A phenylalanine, its aromatic ring set on a helix near several leucines, was the landmark of this site on a DUF6714 family protein from Burkholderia multivorans. Nothing here was measured: structures and binding effects alike were computed predictions.

The target: MKIDFSVFDNHFFPSGEPIGYGGGIEPRDVEDFFRRRRRFDVTLGDLNNVYEHDPSACLEFMLPRAFAFFLPAFMQISILDYEEADVISDTVVYRLCDMAKGRADDNLSAVLSSYTHEQLEVIPNFFGNEQNRMETLQSRFGF

The starting minibinder: MTLREEIQLVKAEVAVHIAEKRGEDPTVFKEVIDLPAEERQKVFALVDRYKARVAREREEEEAS

A model of the two together, with the target as the first chain:
């Protein structure tokens, strides 16, 4: 199955908008890491070897607009590097589910409102592609 | 909620936004949701907010 990520442009996140939450080392390192990369310049290799923290936590330290911007890159990594990127895949699924469950309902809605319908369709297609991993995710997250 | 149910909640919210962007009625989506009653009510609330937003945007266009 092929998911069309070309519905997202490969450009830098706007220079006038913050990426990471202020305050704290990890949000600052998220800011520094993602500021220097276009959306799809983010690779599994860089996450594992250049980003100085647990890459599974990157998305939690992003502000909503940056999360929306880089989410497709994480989904692409999960699909293209399927065997090596299972931690990244888990993180995408977990973060989306958490945003949908909590007081963050408006945060997920804000992310989704910024996408075109072609871009939105990537998300259910991502979940269709991750179907084999869902049994493993239940085991890992204790559901 | 189980992980499967949480994923269905995400999918439901995405489907509502897709319907909105396509100009379609999202209430058709309700037929495919297999969620506990409490979580179904969250989806219905999303649909209601969508309908209210569309009505406000139409009123504002007519007023300008």
């Amino acid at each position: 199955m092929k998911i069309d990520f070309s519905v997202f442009d490969n450009h830098f996140f706007p220079s006038g908008e913050p990426i990471g939450y202020g305050g704290g080392i990890e949000p600052r390192d998220v800011e520094d890491f993602f500021r220097r990369r276009r959306r799809f310049d983010v690779t599994l290799g860089d996450l594992n070897n250049v980003y100085e923290h647990d890459p599974s936590a990157c998305l939690e330290f992003m502000l909503p607009r940056a999360f929306a911007f880089f989410l497709p890159a994480f989904m692409q990594i999960s699909i293209l590097d399927y065997e090596e990127a299972d931690v990244i895949s888990d993180t995408v699924v977990y973060r989306l589910c958490d945003m949908a469950k909590g007081r963050a309902d408006d945060n997920l809605s804000a992310v989704l409102s910024s996408y075109t319908h072609e871009q939105l369709e990537v998300i259910p297609n991502f979940f269709g592609n991750e179907q084999n991993r869902m049994e493993t995710l239940q085991s890992r997250f204790g559901f | 909620m189980t992980l499967r149910e949480e994923i269905q909640l995400v999918k439901a919210e995405v489907a509502v936004h897709i319907a909105e962007k396509r100009g379609e009625d999202p209430t058709v989506f309700k037929e495919v949701i297999d969620l506990p009653a409490e979580e179904r009510q969250k989806v219905f609330a999303l649909v209601d907010r969508y309908k209210a937003r569309v009505a406000r945007e139409r009123e504002e266009e007519e007023a300008s």

The binder had 64 residues, so every residue numbered higher belongs to the target, including that phenylalanine, F127. The binder's first helix lay along the site, with I7, V10 and V14 facing mostly nonpolar side chains and H17 and K21 reaching a more polar stretch. Each variant was built on the best design so far, called the reference, and compared with it.

With I to L at position 7 and I to M at position 18, the predicted grip on the target loosened. I7 had touched V93, F127 and M134, whereas leucine kept F127 and traded the others for C97. M18 retained L120 and E121 and added H117, to which R22 gained a hydrogen bond. Isoleucine's branching may have fitted better at position 7, though either swap could have been responsible.

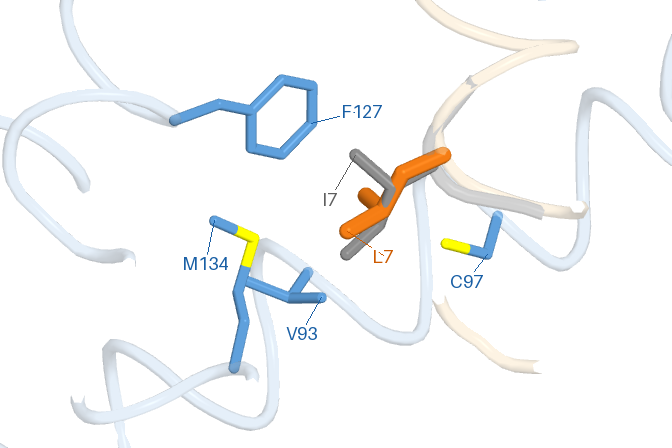
I to L at position 7 near V93, C97, F127 and M134, with the old side chain gray, the new one orange and the target's residues blue. Throughout, dashed lines are the polar contacts of just the one model drawn; some don't hold up in repeat predictions, and the text doesn't count them.

Against the reference, the variant with H to Y at position 17 and R to Q at position 22 lost on predicted affinity. H17 had hydrogen-bonded to S109 while nestling against L112, S113 and L120, and R22 had rested on H117. The variant could not be placed reliably, so crowding by the longer tyrosine was only a possibility.

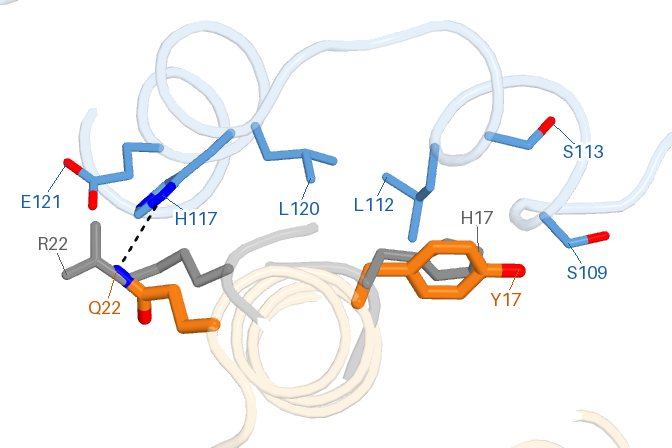
H to Y at position 17 and R to Q at position 22, with S109, L112, S113, H117, L120 and E121.

Next came E to W at position 6 with H to Y at position 17, and the computed affinity was lowered. E6 had lain against C97 and formed a salt bridge with K101, which a bulky, neutral tryptophan could not supply. The binding geometry was uncertain, and the tyrosine was again a suspect.

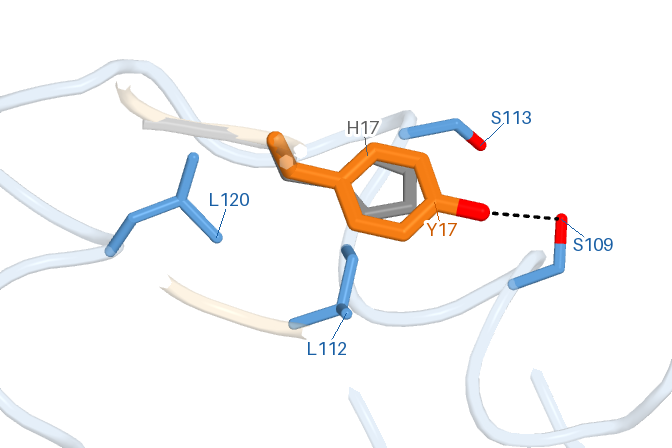
H to Y at position 17, beside S109, L112, S113 and L120.

The modelled grip neither tightened nor loosened appreciably with E to L at position 6 and L to I at position 9. L6 still met C97 and K101, without the salt bridge, and position 9 still only grazed A100. Elsewhere L3 took over a contact with C97 from V10, and H17 gained a hydrogen bond to S113. The charge at position 6 thus seemed dispensable in this setting, and the reference stayed.

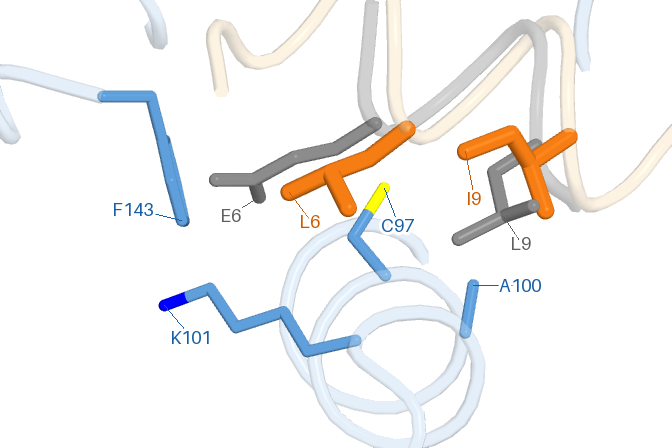
E to L at position 6 and L to I at position 9, with C97, A100, K101 and F143.

The variant pairing V to L at position 14 with R to E at position 49 fell behind on predicted affinity. V14 had sat among L112, L120, I123 and P124, while R49, on the second helix, had no lasting target contact. No dependable pose emerged, but leucine's extra carbon may have overfilled that nonpolar hollow.

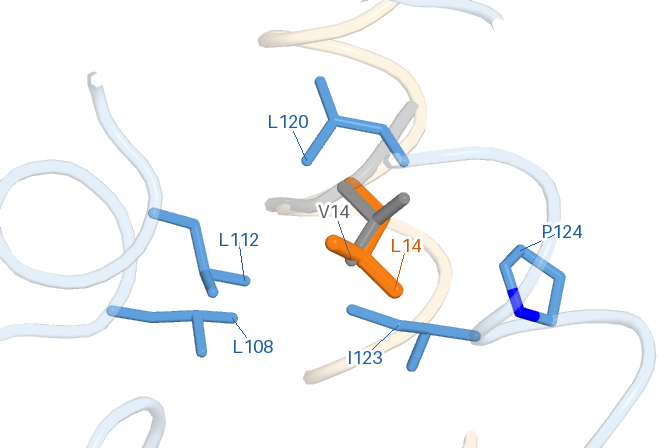
V to L at position 14, among L108, L112, L120, I123 and P124.

For K to T at position 11 with H to Y at position 17, the expected affinity was greatly lowered. K11 had leaned on F127, which the shorter threonine might not reach. The placement was again unresolved. Tyrosine at position 17 had now accompanied several losses, though never as the only swap.

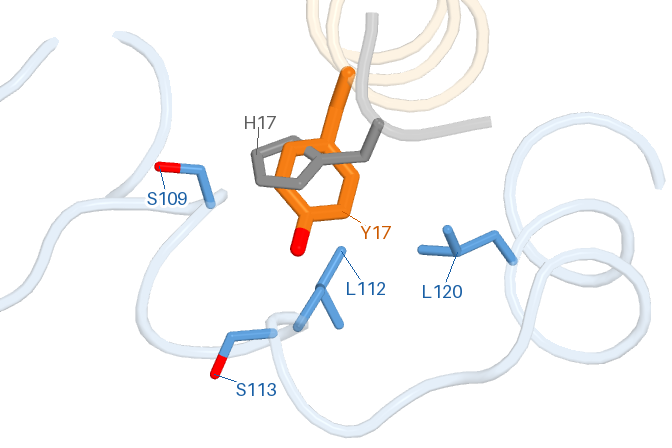
H to Y at position 17, with S109, L112, S113 and L120 alongside.

H to Q at position 17 with R to N at position 22 left the predicted grip about the same. Q17 touched S109 and L120 but lacked histidine's hydrogen bond and its contacts with L112 and S113. N22 added a hydrogen bond to H117, perhaps in compensation. Other contacts shifted too, with E6 switching its salt bridge from K101 to R103. Neither swap was kept.

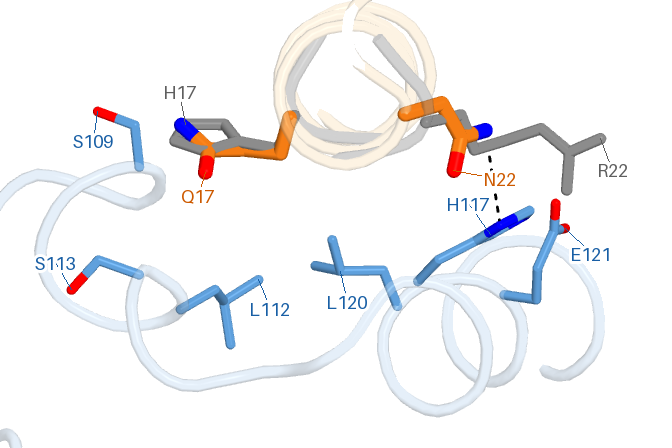
H to Q at position 17 and R to N at position 22, with S109, L112, S113, H117, L120 and E121.

Compared with the reference, the variant carrying I to R at position 7 and I to L at position 18 lost on computed affinity. I7 had lain among V93, F127 and M134, and I18 against L120 and E121. The new contacts could not be trusted, but burying arginine's charge in an oily patch was a plausible cost.

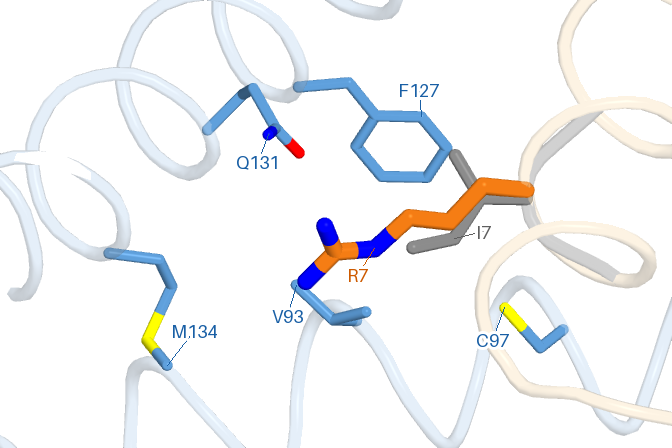
I to R at position 7, near V93, C97, F127, Q131 and M134.

With L to A at position 3 and R to K at position 40, the modelled affinity dropped. L3 had only brushed V93, C97, M134 and Q138, and R40 had made no regular contact. Alanine offered less nonpolar surface, but such faint contacts and an unsettled pose explained little.

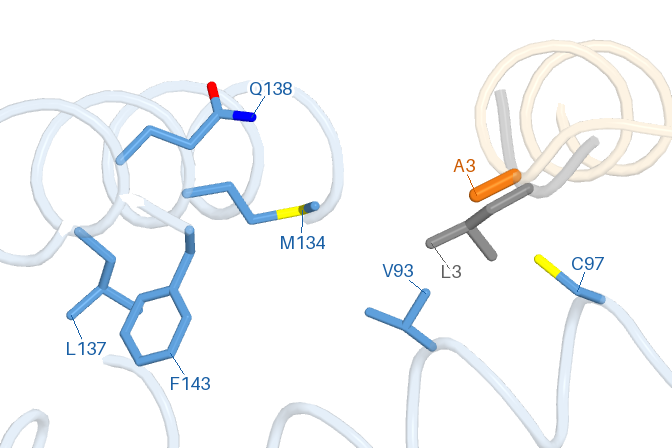
L to A at position 3, near V93, C97, M134, L137, Q138 and F143.

The predicted grip loosened sharply with V to M at position 10 and R to Y at position 49. V10 had fitted against L96, C97 and F127, whereas R49 lay outside the interface. The variant had no reliable placement; methionine was possibly too long for the space valine had filled.

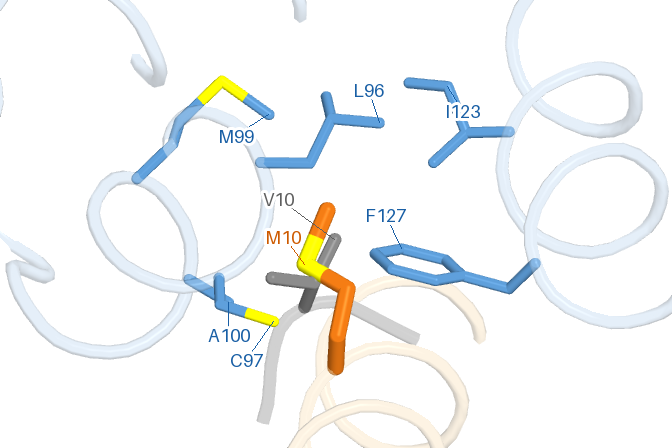
V to M at position 10, with L96, C97, M99, A100, I123 and F127.

The variant with V to F at position 10 and R to S at position 22 lost heavily on expected affinity. A rigid ring replaced the small valine beside F127, and serine offered little reach toward H117. Although the pose was doubtful, the result again suggested limited room at position 10.

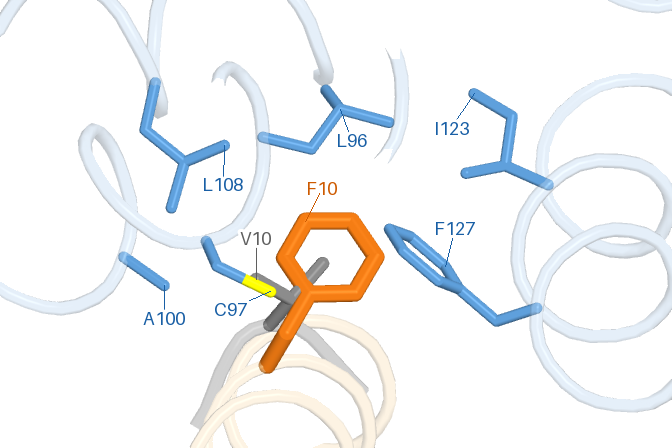
V to F at position 10, with L96, C97, A100, L108, I123 and F127.

M to W at position 1 came with E to Y at position 6, and the computed affinity was much lowered. Both original residues had touched K101. Since leucine had been tolerated at position 6, aromatic bulk seemed a likelier cause than the lost charge, though no firm pose confirmed it.

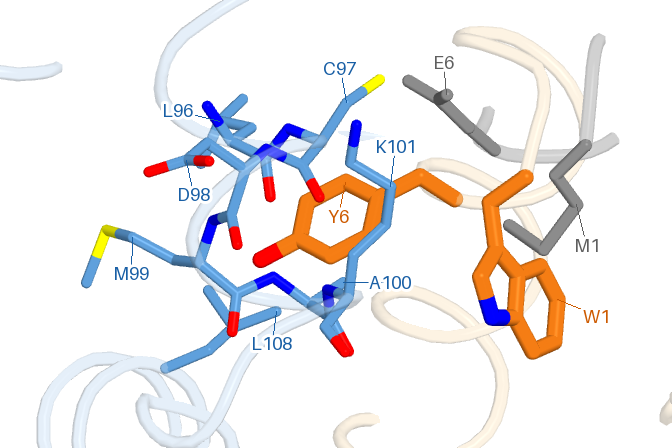
E to Y at position 6 and M to W at position 1, laid onto the earlier design's pose, with L96 through K101 and L108.

K to Y at both position 11 and position 21 loosened the modelled grip greatly. K11 had covered F127, and K21 had hydrogen-bonded to the backbone of S113 and Y115. Lysine's flexible, charged tip suits backbone carbonyls, and tyrosine probably could not imitate it. The new arrangement remained unclear.

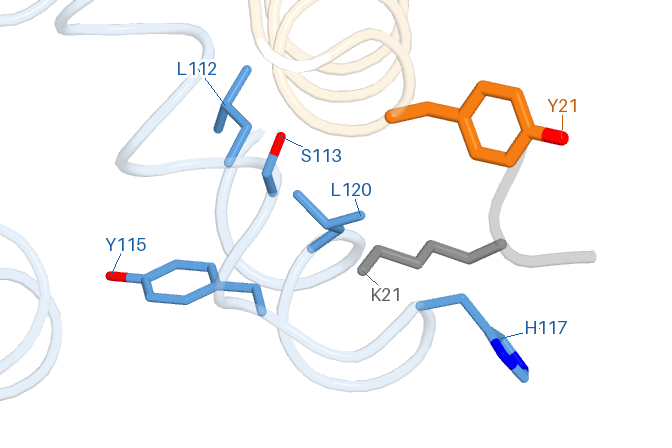
K to Y at position 21, laid onto the earlier design's pose, with L112, S113, Y115, H117 and L120.

The variant with V to F at position 10 and K to F at position 11 trailed the reference by far on predicted affinity. Both original side chains had touched F127. Aromatic rings can stack well, but these yielded no convincing pose, consistent with crowding.

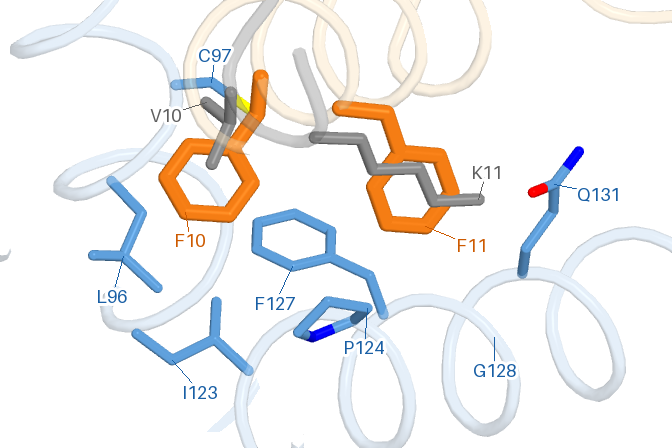
V to F at position 10 and K to F at position 11, with L96, C97, I123, P124, F127, G128 and Q131.

For I to N at position 7 with L to V at position 9, the expected affinity was lowered. L9 had scarcely reached A100, so suspicion fell on the polar asparagine, a poor match for I7's neighbours V93, F127 and M134. Without a secure pose, this stayed an inference.

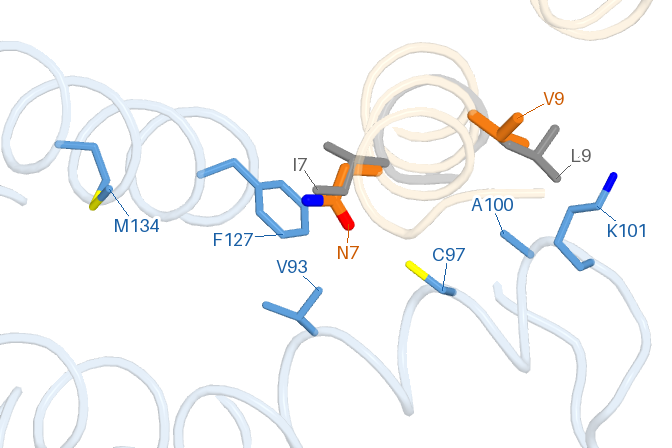
I to N at position 7 and L to V at position 9, with V93, C97, A100, K101, F127 and M134.

With I to K at position 33 and E to N at position 62, the predicted grip tightened greatly. Neither position, one in the loop and one on the second helix, touched the target consistently before or after. Elsewhere E13 gained a hydrogen bond to S109, K21 reached T116, and Y50 met S109. The effect was presumably indirect, perhaps through the binder's fold or its more positive charge. Both swaps were carried forward in a new reference.

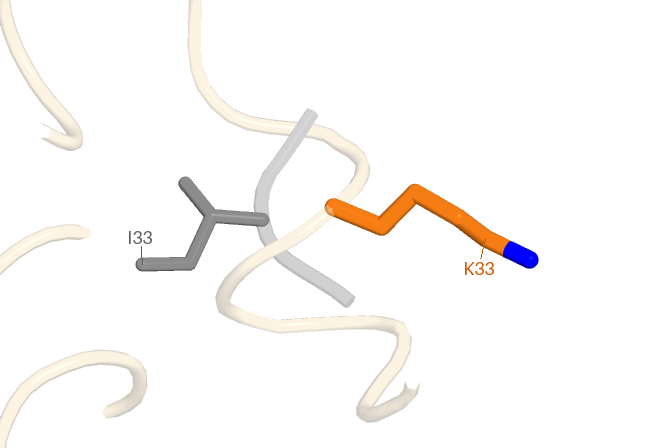
I to K at position 33, with the old binder laid onto the new pose and no target residue close enough to draw.

Against this reference, the variant with L to V at position 3 and V to T at position 47 lost heavily on computed affinity. L3 had rested on Y94, whereas valine only skimmed V93, Y94 and C97. T47 gave up a faint contact with S109, E13 lost its new hydrogen bond, and Y50 left S109 and A110. As with alanine, a shorter side chain at position 3 may have contributed.

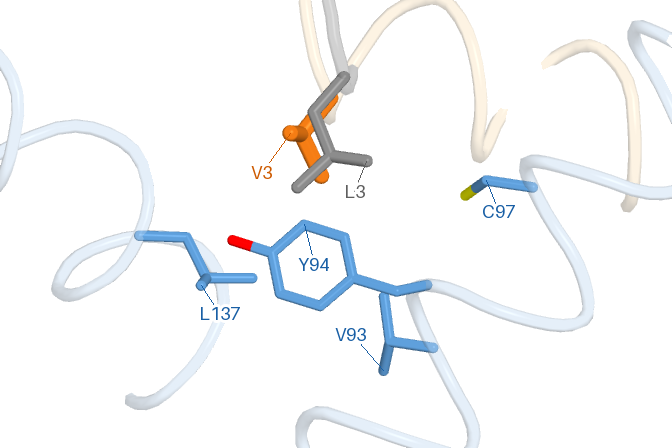
L to V at position 3, near V93, Y94, C97 and L137.

With R to V at position 22 and K to L at position 51, the predicted affinity was raised. V22 stayed against H117 but gave up the salt bridge R22 made with E121 in the reference. L51 reached P124, where lysine had made no steady contact. L3 gained F143 and I7 gained M134, while the new contacts of K21 and Y50 lapsed and E13 traded its added hydrogen bond for packing on S109. Wider nonpolar contact plausibly outweighed the losses, and both swaps were kept.

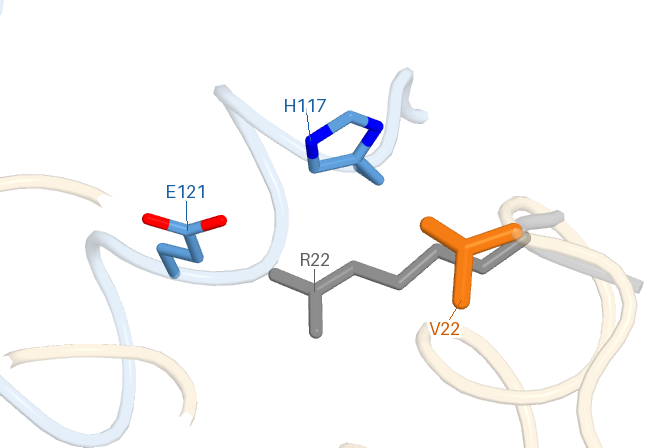
R to V at position 22, beside H117 and E121.

That variant was the best overall, carrying V22, K33, L51 and N62. It had a confidently modelled interface and was predicted to bind far better than the start.

Its sequence: MTLREEIQLVKAEVAVHIAEKVGEDPTVFKEVKDLPAEERQKVFALVDRYLARVAREREEENAS

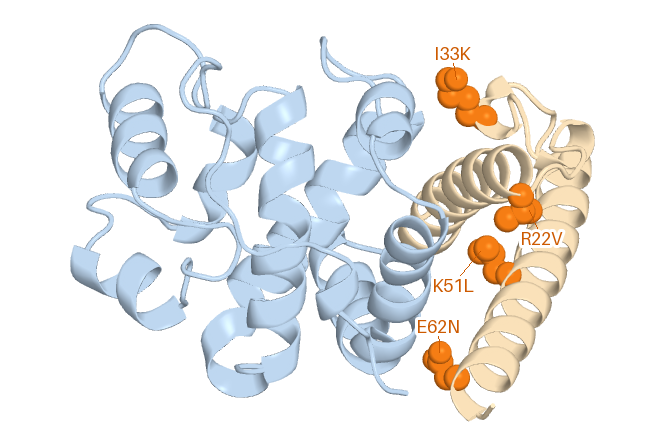
The whole final complex, with the target pale blue, the binder pale orange and the side chains that differ from the start as orange spheres.

Because swaps came in pairs, lessons about single positions remained inferences. The predictions favored a nonpolar, aliphatic core on the binder's first helix: leucine at position 3 against L137, F141 and F143, isoleucine at 7 and a compact valine at 10 against F127, and another valine at 14 among L112, L120, I123 and P124. Beyond it, they favored polar side chains, with E13 and H17 hydrogen-bonding to S109 and K21 to the backbone of S113 and Y115. In the final model, K33 touched K101 and the second helix widened the interface, with L51 on P124, V54 on E121, and R58 bonding to H117 and E121.

Positions 6 and 22 could apparently do without their charges. The predictions argued against larger side chains at positions 10 and 14, polar or charged ones at 7, shorter ones at 3, and added aromatic bulk along the first helix.